A binder for this site on the IS200 transposase of Salmonella typhi faces a mixed chemical problem. Hydrophobic side chains on the target's strands and a neighbouring helix lie among histidines, charged groups and exposed backbone, so the greasy surface has to be covered without leaving polar atoms buried and unpaired.

Target sequence: MGDEKSLAHTRWNCKYHIVFAPKYRRQAFYGEKRRAVGSILRKLCEWKNVRILEAECCADHIHMLLEIPPKMSVSSFMGYLKGKSSLMLYEQFGDLKFKYRNREFWCRGYYVDTVGKNTAKIQDYIKHQLEEDKMGEQLSIPYPGSPFTGRK

Starting minibinder, 89 residues: DLDYMLDRAEKLAKKNKVVAFHYLMFIAQQLYMVLKDEKYKKELFNLMVAFYAKKNNLTLKDFKNFIKKLRKIAKEANVYDDFDKRMEQ

Predicted starting complex, target first:
Amino acid sequence: MGDEKSLAHTRWNCKYHIVFAPKYRRQAFYGEKRRAVGSILRKLCEWKNVRILEAECCADHIHMLLEIPPKMSVSSFMGYLKGKSSLMLYEQFGDLKFKYRNREFWCRGYYVDTVGKNTAKIQDYIKHQLEEDKMGEQLSIPYPGSPFTGRK
Amino acid sequence: DLDYMLDRAEKLAKKNKVVAFHYLMFIAQQLYMVLKDEKYKKELFNLMVAFYAKKNNLTLKDFKNFIKKLRKIAKEANVYDDFDKRMEQ
């Protein structure tokens, strides 16, 4: 019986395991910075109605279990998340800003796996993942008018 | 670098196999993108397929074997530096 007030259609939201990592990390995920990364990612997810079901900020990567509304693609959300979080981290921590010089904080690409789906064609699934990440080598989304590009 | 990430993934597998699995798939994906020789691309692809097919029943030995094979591919293909560059770009 459970709580039917959740409505059957809200359970249709896709859940994803997502992994992404900072460029050449130097243990950016300790202490104050680790807490700030968590706070920033939570806020950005909330702003897009993406629910964080589980999250782990490991020393060298982020693992998240996310529930993403069906109207938004994973690739669109991840571009937003990685891009905005990079800017917000640089605004909050001057040593990161100096070290990365307004370059993308995160490595190119991310790994995504869909929860609860039977992957009957595993070879096709893996092939598709590898082709999308290959094509996504240009998915480092530049911010228009980066403060360090000198654009007038 | 790759060896550091793989060492971290092995330790993580002892505590949380689900997170370790996804992290290793991410590492394998990044490694795939730097391979140029189709022999090694095919070998890594097949390894990823087999590892994914077993994802709900992985043992610690399975994780250790997968990690060992990733190191072997990266060493034989001589792509450690290419992997480091990708993780910085």

All structures and binding effects here were predicted by a model, and experiments might show something different.

## Variant 1: positions 22, 49 and 52

Swapping binder histidine 22 to glutamine, valine 49 to histidine and tyrosine 52 to glutamine made the modelled interaction far weaker than at the start. Originally, binder His22 lay against target His17, His63 and Tyr111, while binder Val49 and Tyr52 covered target Ile126. Losing rings and hydrophobic cover may have mattered, but the variant could not be placed reliably.

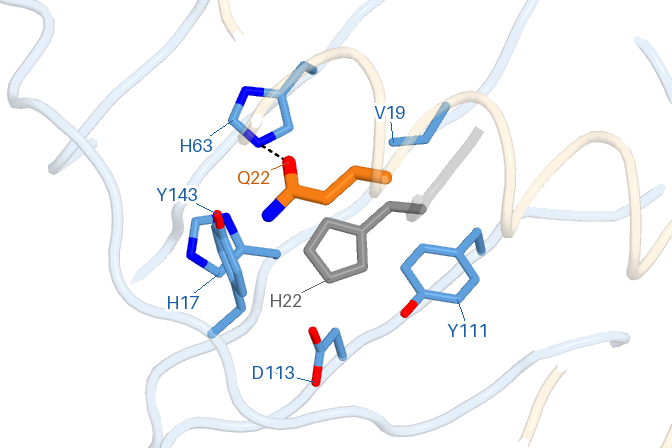
Histidine 22 to glutamine near target His17, His63 and Tyr111, with the old side chain gray, the new one orange and target residues blue. Each close-up shows one of several predicted models, with close polar atoms joined by dashes; the discussion ignores those that don't recur across predictions.

## Variant 2: positions 23, 29 and 33

With tyrosine 23 to phenylalanine, glutamine 29 to threonine and methionine 33 to lysine, the binder was predicted to bind more weakly than the start. Its Phe23 lacked the hydroxyl to hydrogen-bond with target Asp60, and its shorter Thr29 lost bonds to target Asp133 and the Tyr110 backbone. A new salt bridge from binder Lys33 to target Asp133 apparently did not compensate.

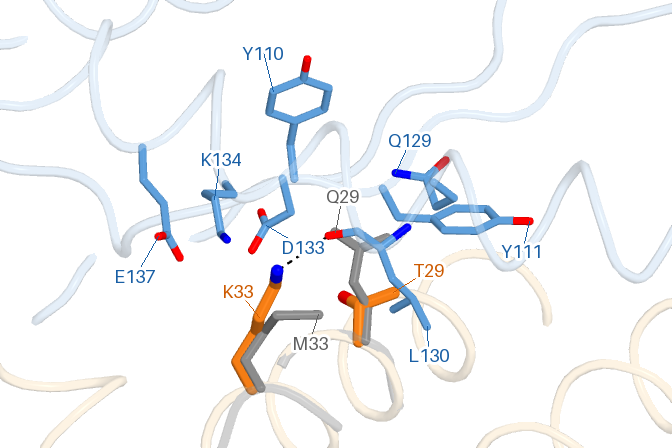
Glutamine 29 to threonine and methionine 33 to lysine, near target Tyr110, Leu130 and Asp133.

## Variant 3: positions 25, 29 and 86

Methionine 25 to tyrosine, glutamine 29 to valine and arginine 86 to serine were together expected to hurt greatly, so the start was retained. Binder Met25 had rested on target Tyr111, and binder Arg86 had formed salt bridges with target Asp133 and Glu137. Crowding by the rigid tyrosine or the loss of polar links could have been responsible, though no dependable complex emerged to show it.

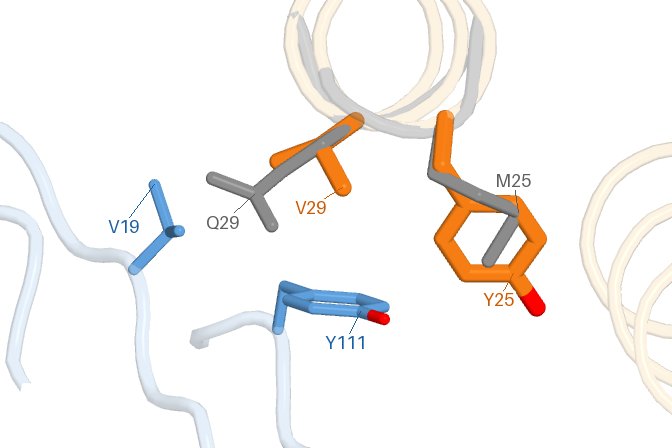
Glutamine 29 to valine and methionine 25 to tyrosine, with target Val19 and Tyr111 and the old binder laid onto the new pose.

## Variant 4: positions 19, 33 and 42

After valine 19 to histidine, methionine 33 to lysine and lysine 42 to glutamate, the modelled interaction got stronger. Binder Val19 had simply touched target His63. Histidine kept that contact and added hydrogen bonds to target Glu56 and His61, plausibly a better match for this polar patch. Binder Lys33 traded packing for a bond to the target Leu130 backbone, and binder position 42 made no lasting contact either way. No swap was isolated, and all three were carried forward.

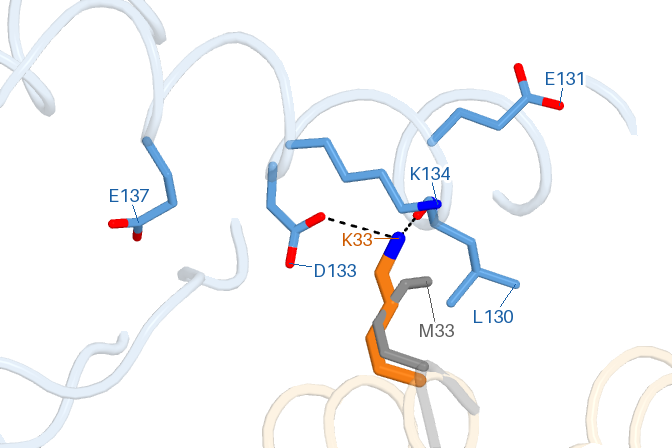
Methionine 33 to lysine beside target Leu130, Asp133 and Lys134.

## Variant 5: positions 4, 22 and 29

Tyrosine 4 to isoleucine, histidine 22 to asparagine and glutamine 29 to phenylalanine left predicted binding about level with variant 4, which remained the best design so far. Binder Ile4 lost contact with target Asp60, and binder Asn22 hydrogen-bonded to target His63 instead of Asp113. Binder Phe29 gave up a backbone bond but spread over target Gln129, Leu130 and Asp133, perhaps an even exchange.

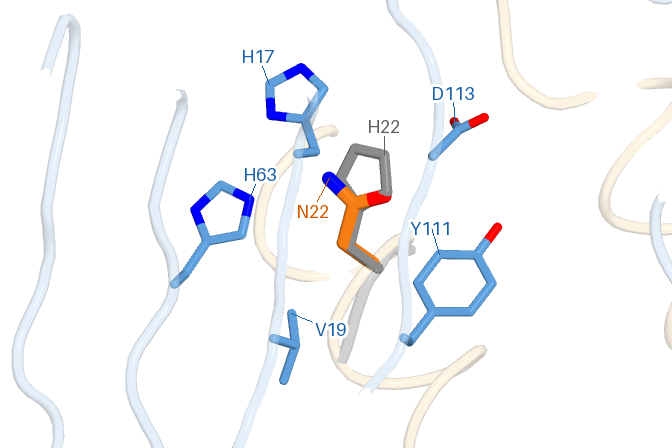
Histidine 22 to asparagine among target His17, His63, Tyr111 and Asp113.

## Variant 6: positions 22, 26 and 86

A binder carrying histidine 22 to methionine, phenylalanine 26 to glutamate and arginine 86 to serine was predicted to bind far more weakly and was dropped. Its Phe26 had nestled among target Val19, Phe20, Ala21, Tyr110 and Tyr111. Burying a carboxylate there would probably be costly, but the other swaps also removed polar links, and the new binding geometry was uncertain.

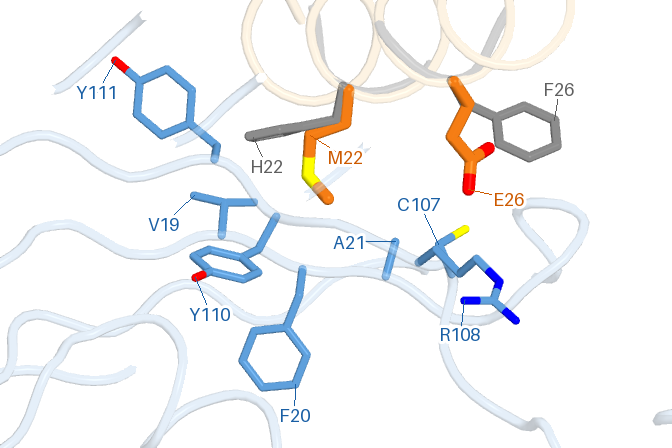
Histidine 22 to methionine and phenylalanine 26 to glutamate, with target Val19, Phe20 and Tyr111 and the old binder superimposed on the new pose.

## Variant 7: positions 18, 29 and 87

Valine 18 to asparagine, glutamine 29 to valine and methionine 87 to tryptophan weakened the modelled interaction relative to variant 4. Binder Asn18 gained a hydrogen bond to target His17, and the bulky Trp87 added contacts with target Ala21 and Arg25. However, binder Val29 could not bond to the target Tyr110 backbone, and binder His19 lost its bond to target Glu56. These losses may have outweighed the gains.

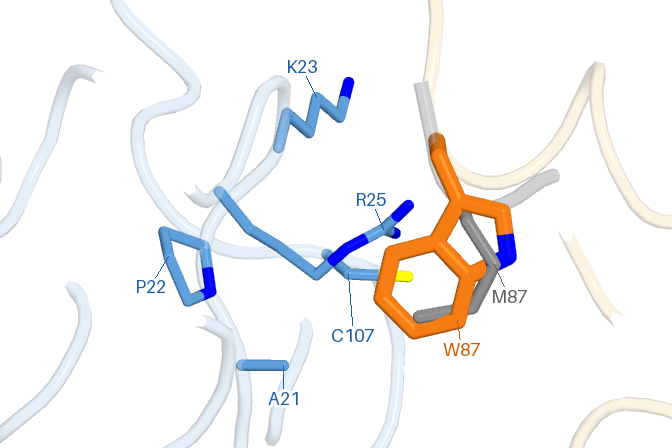
Methionine 87 to tryptophan beside target Ala21, Arg25 and Cys107.

## Variant 8: positions 53 and 88

Alanine 53 to glutamate and glutamate 88 to methionine made little difference to predicted binding and were not kept. Both binder positions had only grazed the target. Now Glu53 leaned on target Ile122 and binder Met88 on target Tyr24, suggesting that this extra packing at the rim was worth little.

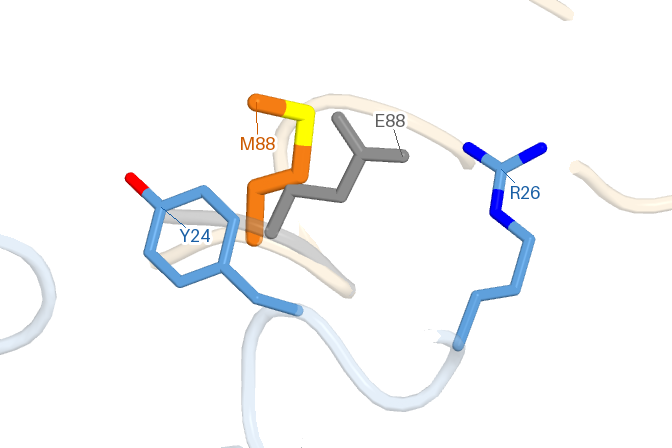
Glutamate 88 to methionine near target Tyr24 and Arg26.

## Variant 9: positions 8 and 25

Pairing arginine 8 to isoleucine with methionine 25 to tryptophan was expected to hurt severely against variant 4. The first swap removed a salt bridge to target Asp60. The second put a broad indole where a flexible chain had met target Tyr111. Poor fit was a plausible cause, although the model offered no trustworthy arrangement to inspect.

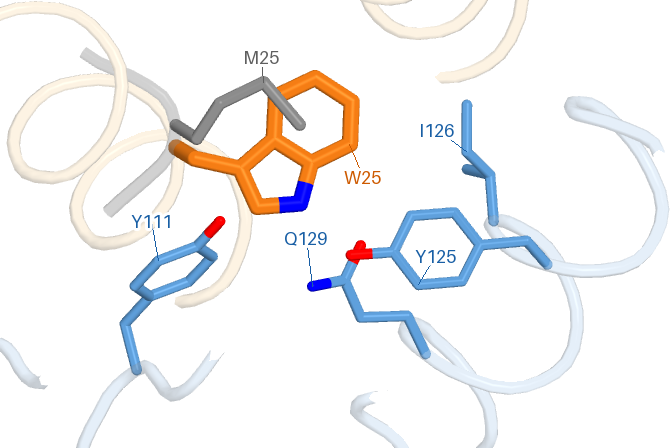
Methionine 25 to tryptophan with target Tyr111, Tyr125, Ile126 and Gln129.

## Variant 10: positions 8, 42 and 52

With arginine 8 to asparagine, glutamate 42 to lysine and tyrosine 52 to phenylalanine, the modelled interaction was essentially unchanged, and variant 4 stayed. Binder Asn8 replaced the salt bridge to target Asp60 with a hydrogen bond, while binder Lys42 found no steady partner. Binder Phe52 lost the bond to target Asp113 but still covered target Ile122, Tyr125 and Ile126, so the hydroxyl seemed dispensable here.

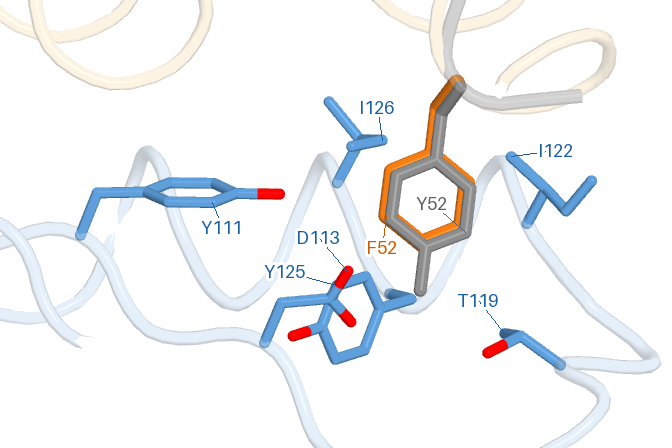
Tyrosine 52 to phenylalanine among target Asp113, Ile122, Tyr125 and Ile126.

## Variant 11: positions 25, 26 and 33

Methionine 25 to tryptophan, phenylalanine 26 to threonine and lysine 33 to leucine gave a design predicted to bind far more weakly than variant 4. Binder Met25 and Phe26 had both contacted target Tyr111. Enlarging one while shrinking the other probably spoiled their joint fit, but no credible bound structure was available to confirm this.

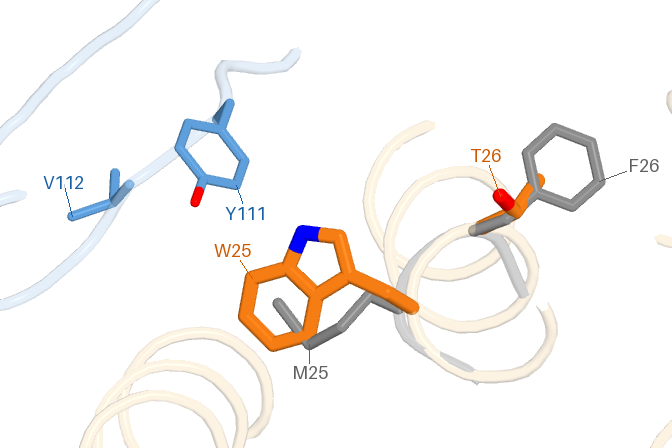
Phenylalanine 26 to threonine and methionine 25 to tryptophan, with target Tyr111 and Val112 and the old binder overlaid on the new pose.

## Variant 12: positions 25, 33 and 52

Following methionine 25 to isoleucine, lysine 33 to tyrosine and tyrosine 52 to phenylalanine, the modelled interaction got far weaker, and the swaps were discarded. The new contacts could not be assigned reliably. Because binder Phe52 had been tolerated in variant 10, suspicion fell on the branched isoleucine facing target Tyr111 or the large tyrosine near target Leu130.

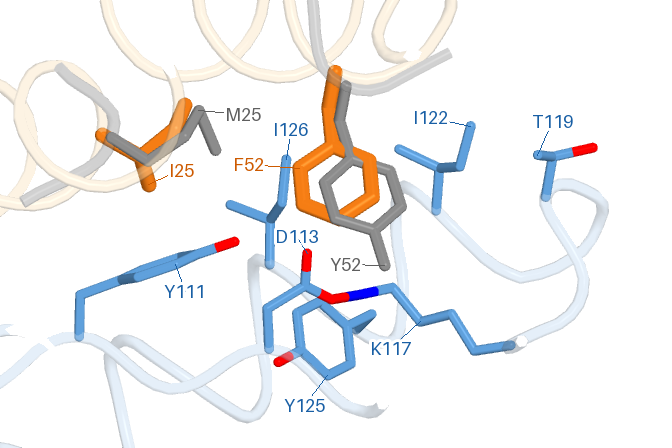
Tyrosine 52 to phenylalanine and methionine 25 to isoleucine, with target Tyr111, Asp113 and Ile126.

## Variant 13: positions 16, 33 and 87

Asparagine 16 to tyrosine, lysine 33 to asparagine and methionine 87 to isoleucine were expected to hurt, leaving variant 4 in place. Binder Tyr16 made no lasting contact, its Asn33 bonded to target Asp133, and its Ile87 gained a backbone bond with target Tyr24. Elsewhere, hydrogen bonds to target Glu56 and Asp113 disappeared. These mixed changes did not clearly explain the decline.

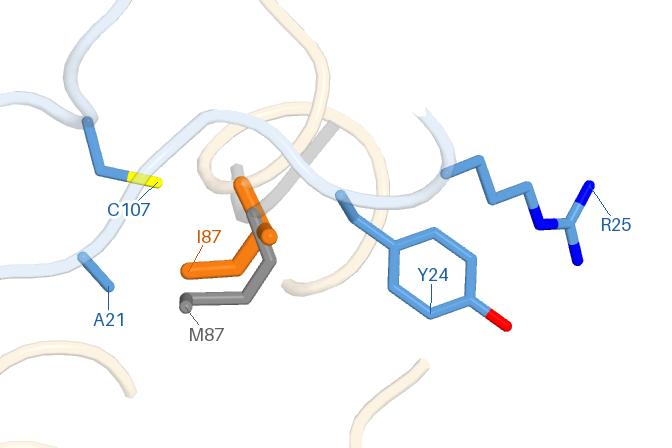
Methionine 87 to isoleucine near target Tyr24, Arg25 and Cys107.

## Variant 14: positions 8, 33 and 56

With arginine 8 to asparagine, lysine 33 back to methionine and asparagine 56 to aspartate, the design was predicted to bind more tightly than variant 4. Binder Met33 exchanged a backbone bond for packing against target Leu130 and Asp133, which suits a flexible nonpolar chain. Binder Asn8 again hydrogen-bonded to target Asp60, and binder Asp56 had no steady contact. The credit could not be divided, and all three swaps entered the best design so far.

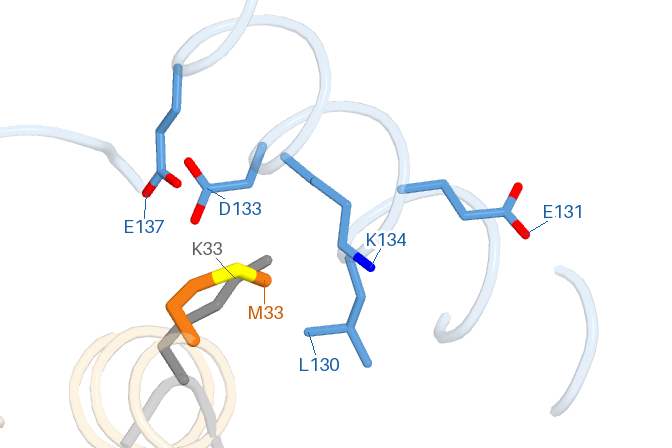
Lysine 33 to methionine beside target Leu130, Asp133 and Lys134.

## Variant 15: positions 23, 29 and 33

Tyrosine 23 to phenylalanine, glutamine 29 to threonine and methionine 33 to lysine, now applied to variant 14, left predicted binding about the same and were not adopted. The binder lost hydrogen bonds to target Asp60, Tyr110, Gln129 and Asp133, while gaining backbone bonds with target Tyr24 and Leu130. The same swaps had been unfavorable in variant 2, so their cost apparently depended on the surrounding sequence.

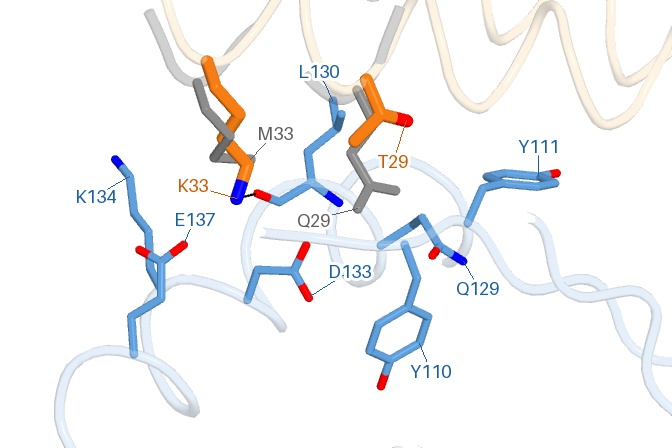
Glutamine 29 to threonine and methionine 33 to lysine, with target Tyr110, Gln129, Leu130 and Asp133.

## Variant 16: positions 1 and 52

Aspartate 1 to methionine and tyrosine 52 to histidine were expected to help slightly over variant 14, and both were kept. At binder position 1, salt bridges with target Arg25 and Arg26 gave way to packing against target Tyr24 and Gln27. Binder His52 preserved the bond to target Asp113 and contact with target Ile122 and Ile126, though it no longer reached Thr119 or Tyr125. Either swap could have supplied the small gain.

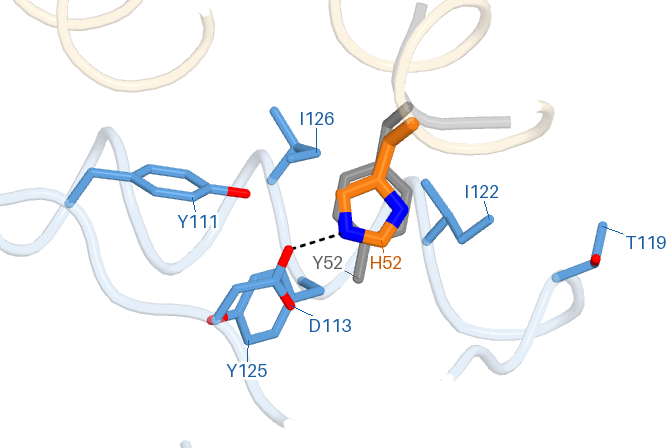
Tyrosine 52 to histidine among target Asp113, Ile122 and Ile126.

## The resulting design

Variant 16 was the best overall and was predicted to bind far more tightly than the start. It differed by binder Met1, Asn8, His19, Glu42, His52 and Asp56.

Final sequence: MLDYMLDNAEKLAKKNKVHAFHYLMFIAQQLYMVLKDEKYKEELFNLMVAFHAKKDNLTLKDFKNFIKKLRKIAKEANVYDDFDKRMEQ

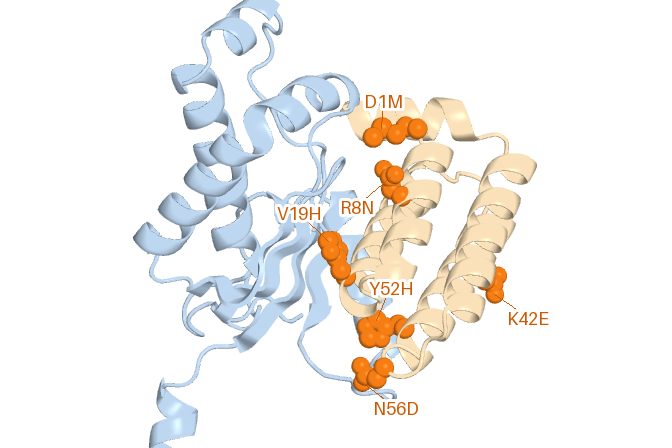
The final complex, with the target pale blue, the binder pale orange and side chains that differ from the start as orange spheres.

## What this target wants

The predictions favored a hydrophobic center on the binder's second helix: Met25 against target Tyr111, and binder Phe26 among target Val19, Phe20, Ala21, Tyr110 and Tyr111. Binder Tyr32 and Met33 extended this cover to target Leu130, and binder Phe45, Met48 and Val49 to target Ile126.

Around that center, they favored hydrogen-bonding side chains. Binder His19 paired with target Glu56 and His61, binder Asn8 and Tyr23 with target Asp60, and binder Gln29 and Gln30 with the target backbone, while binder Arg86 formed a salt bridge with target Asp133. Binder position 52 accepted a tyrosine, phenylalanine or histidine ring, and positions 22, 23, 29 and 33 allowed alternatives in some combinations.

The changes to avoid, by these predictions, were bulky or branched replacements for binder Met25 and small or charged ones for Phe26. Every such variant fared far worse, as did both that lost Arg86, although each carried other swaps that may have shared the blame.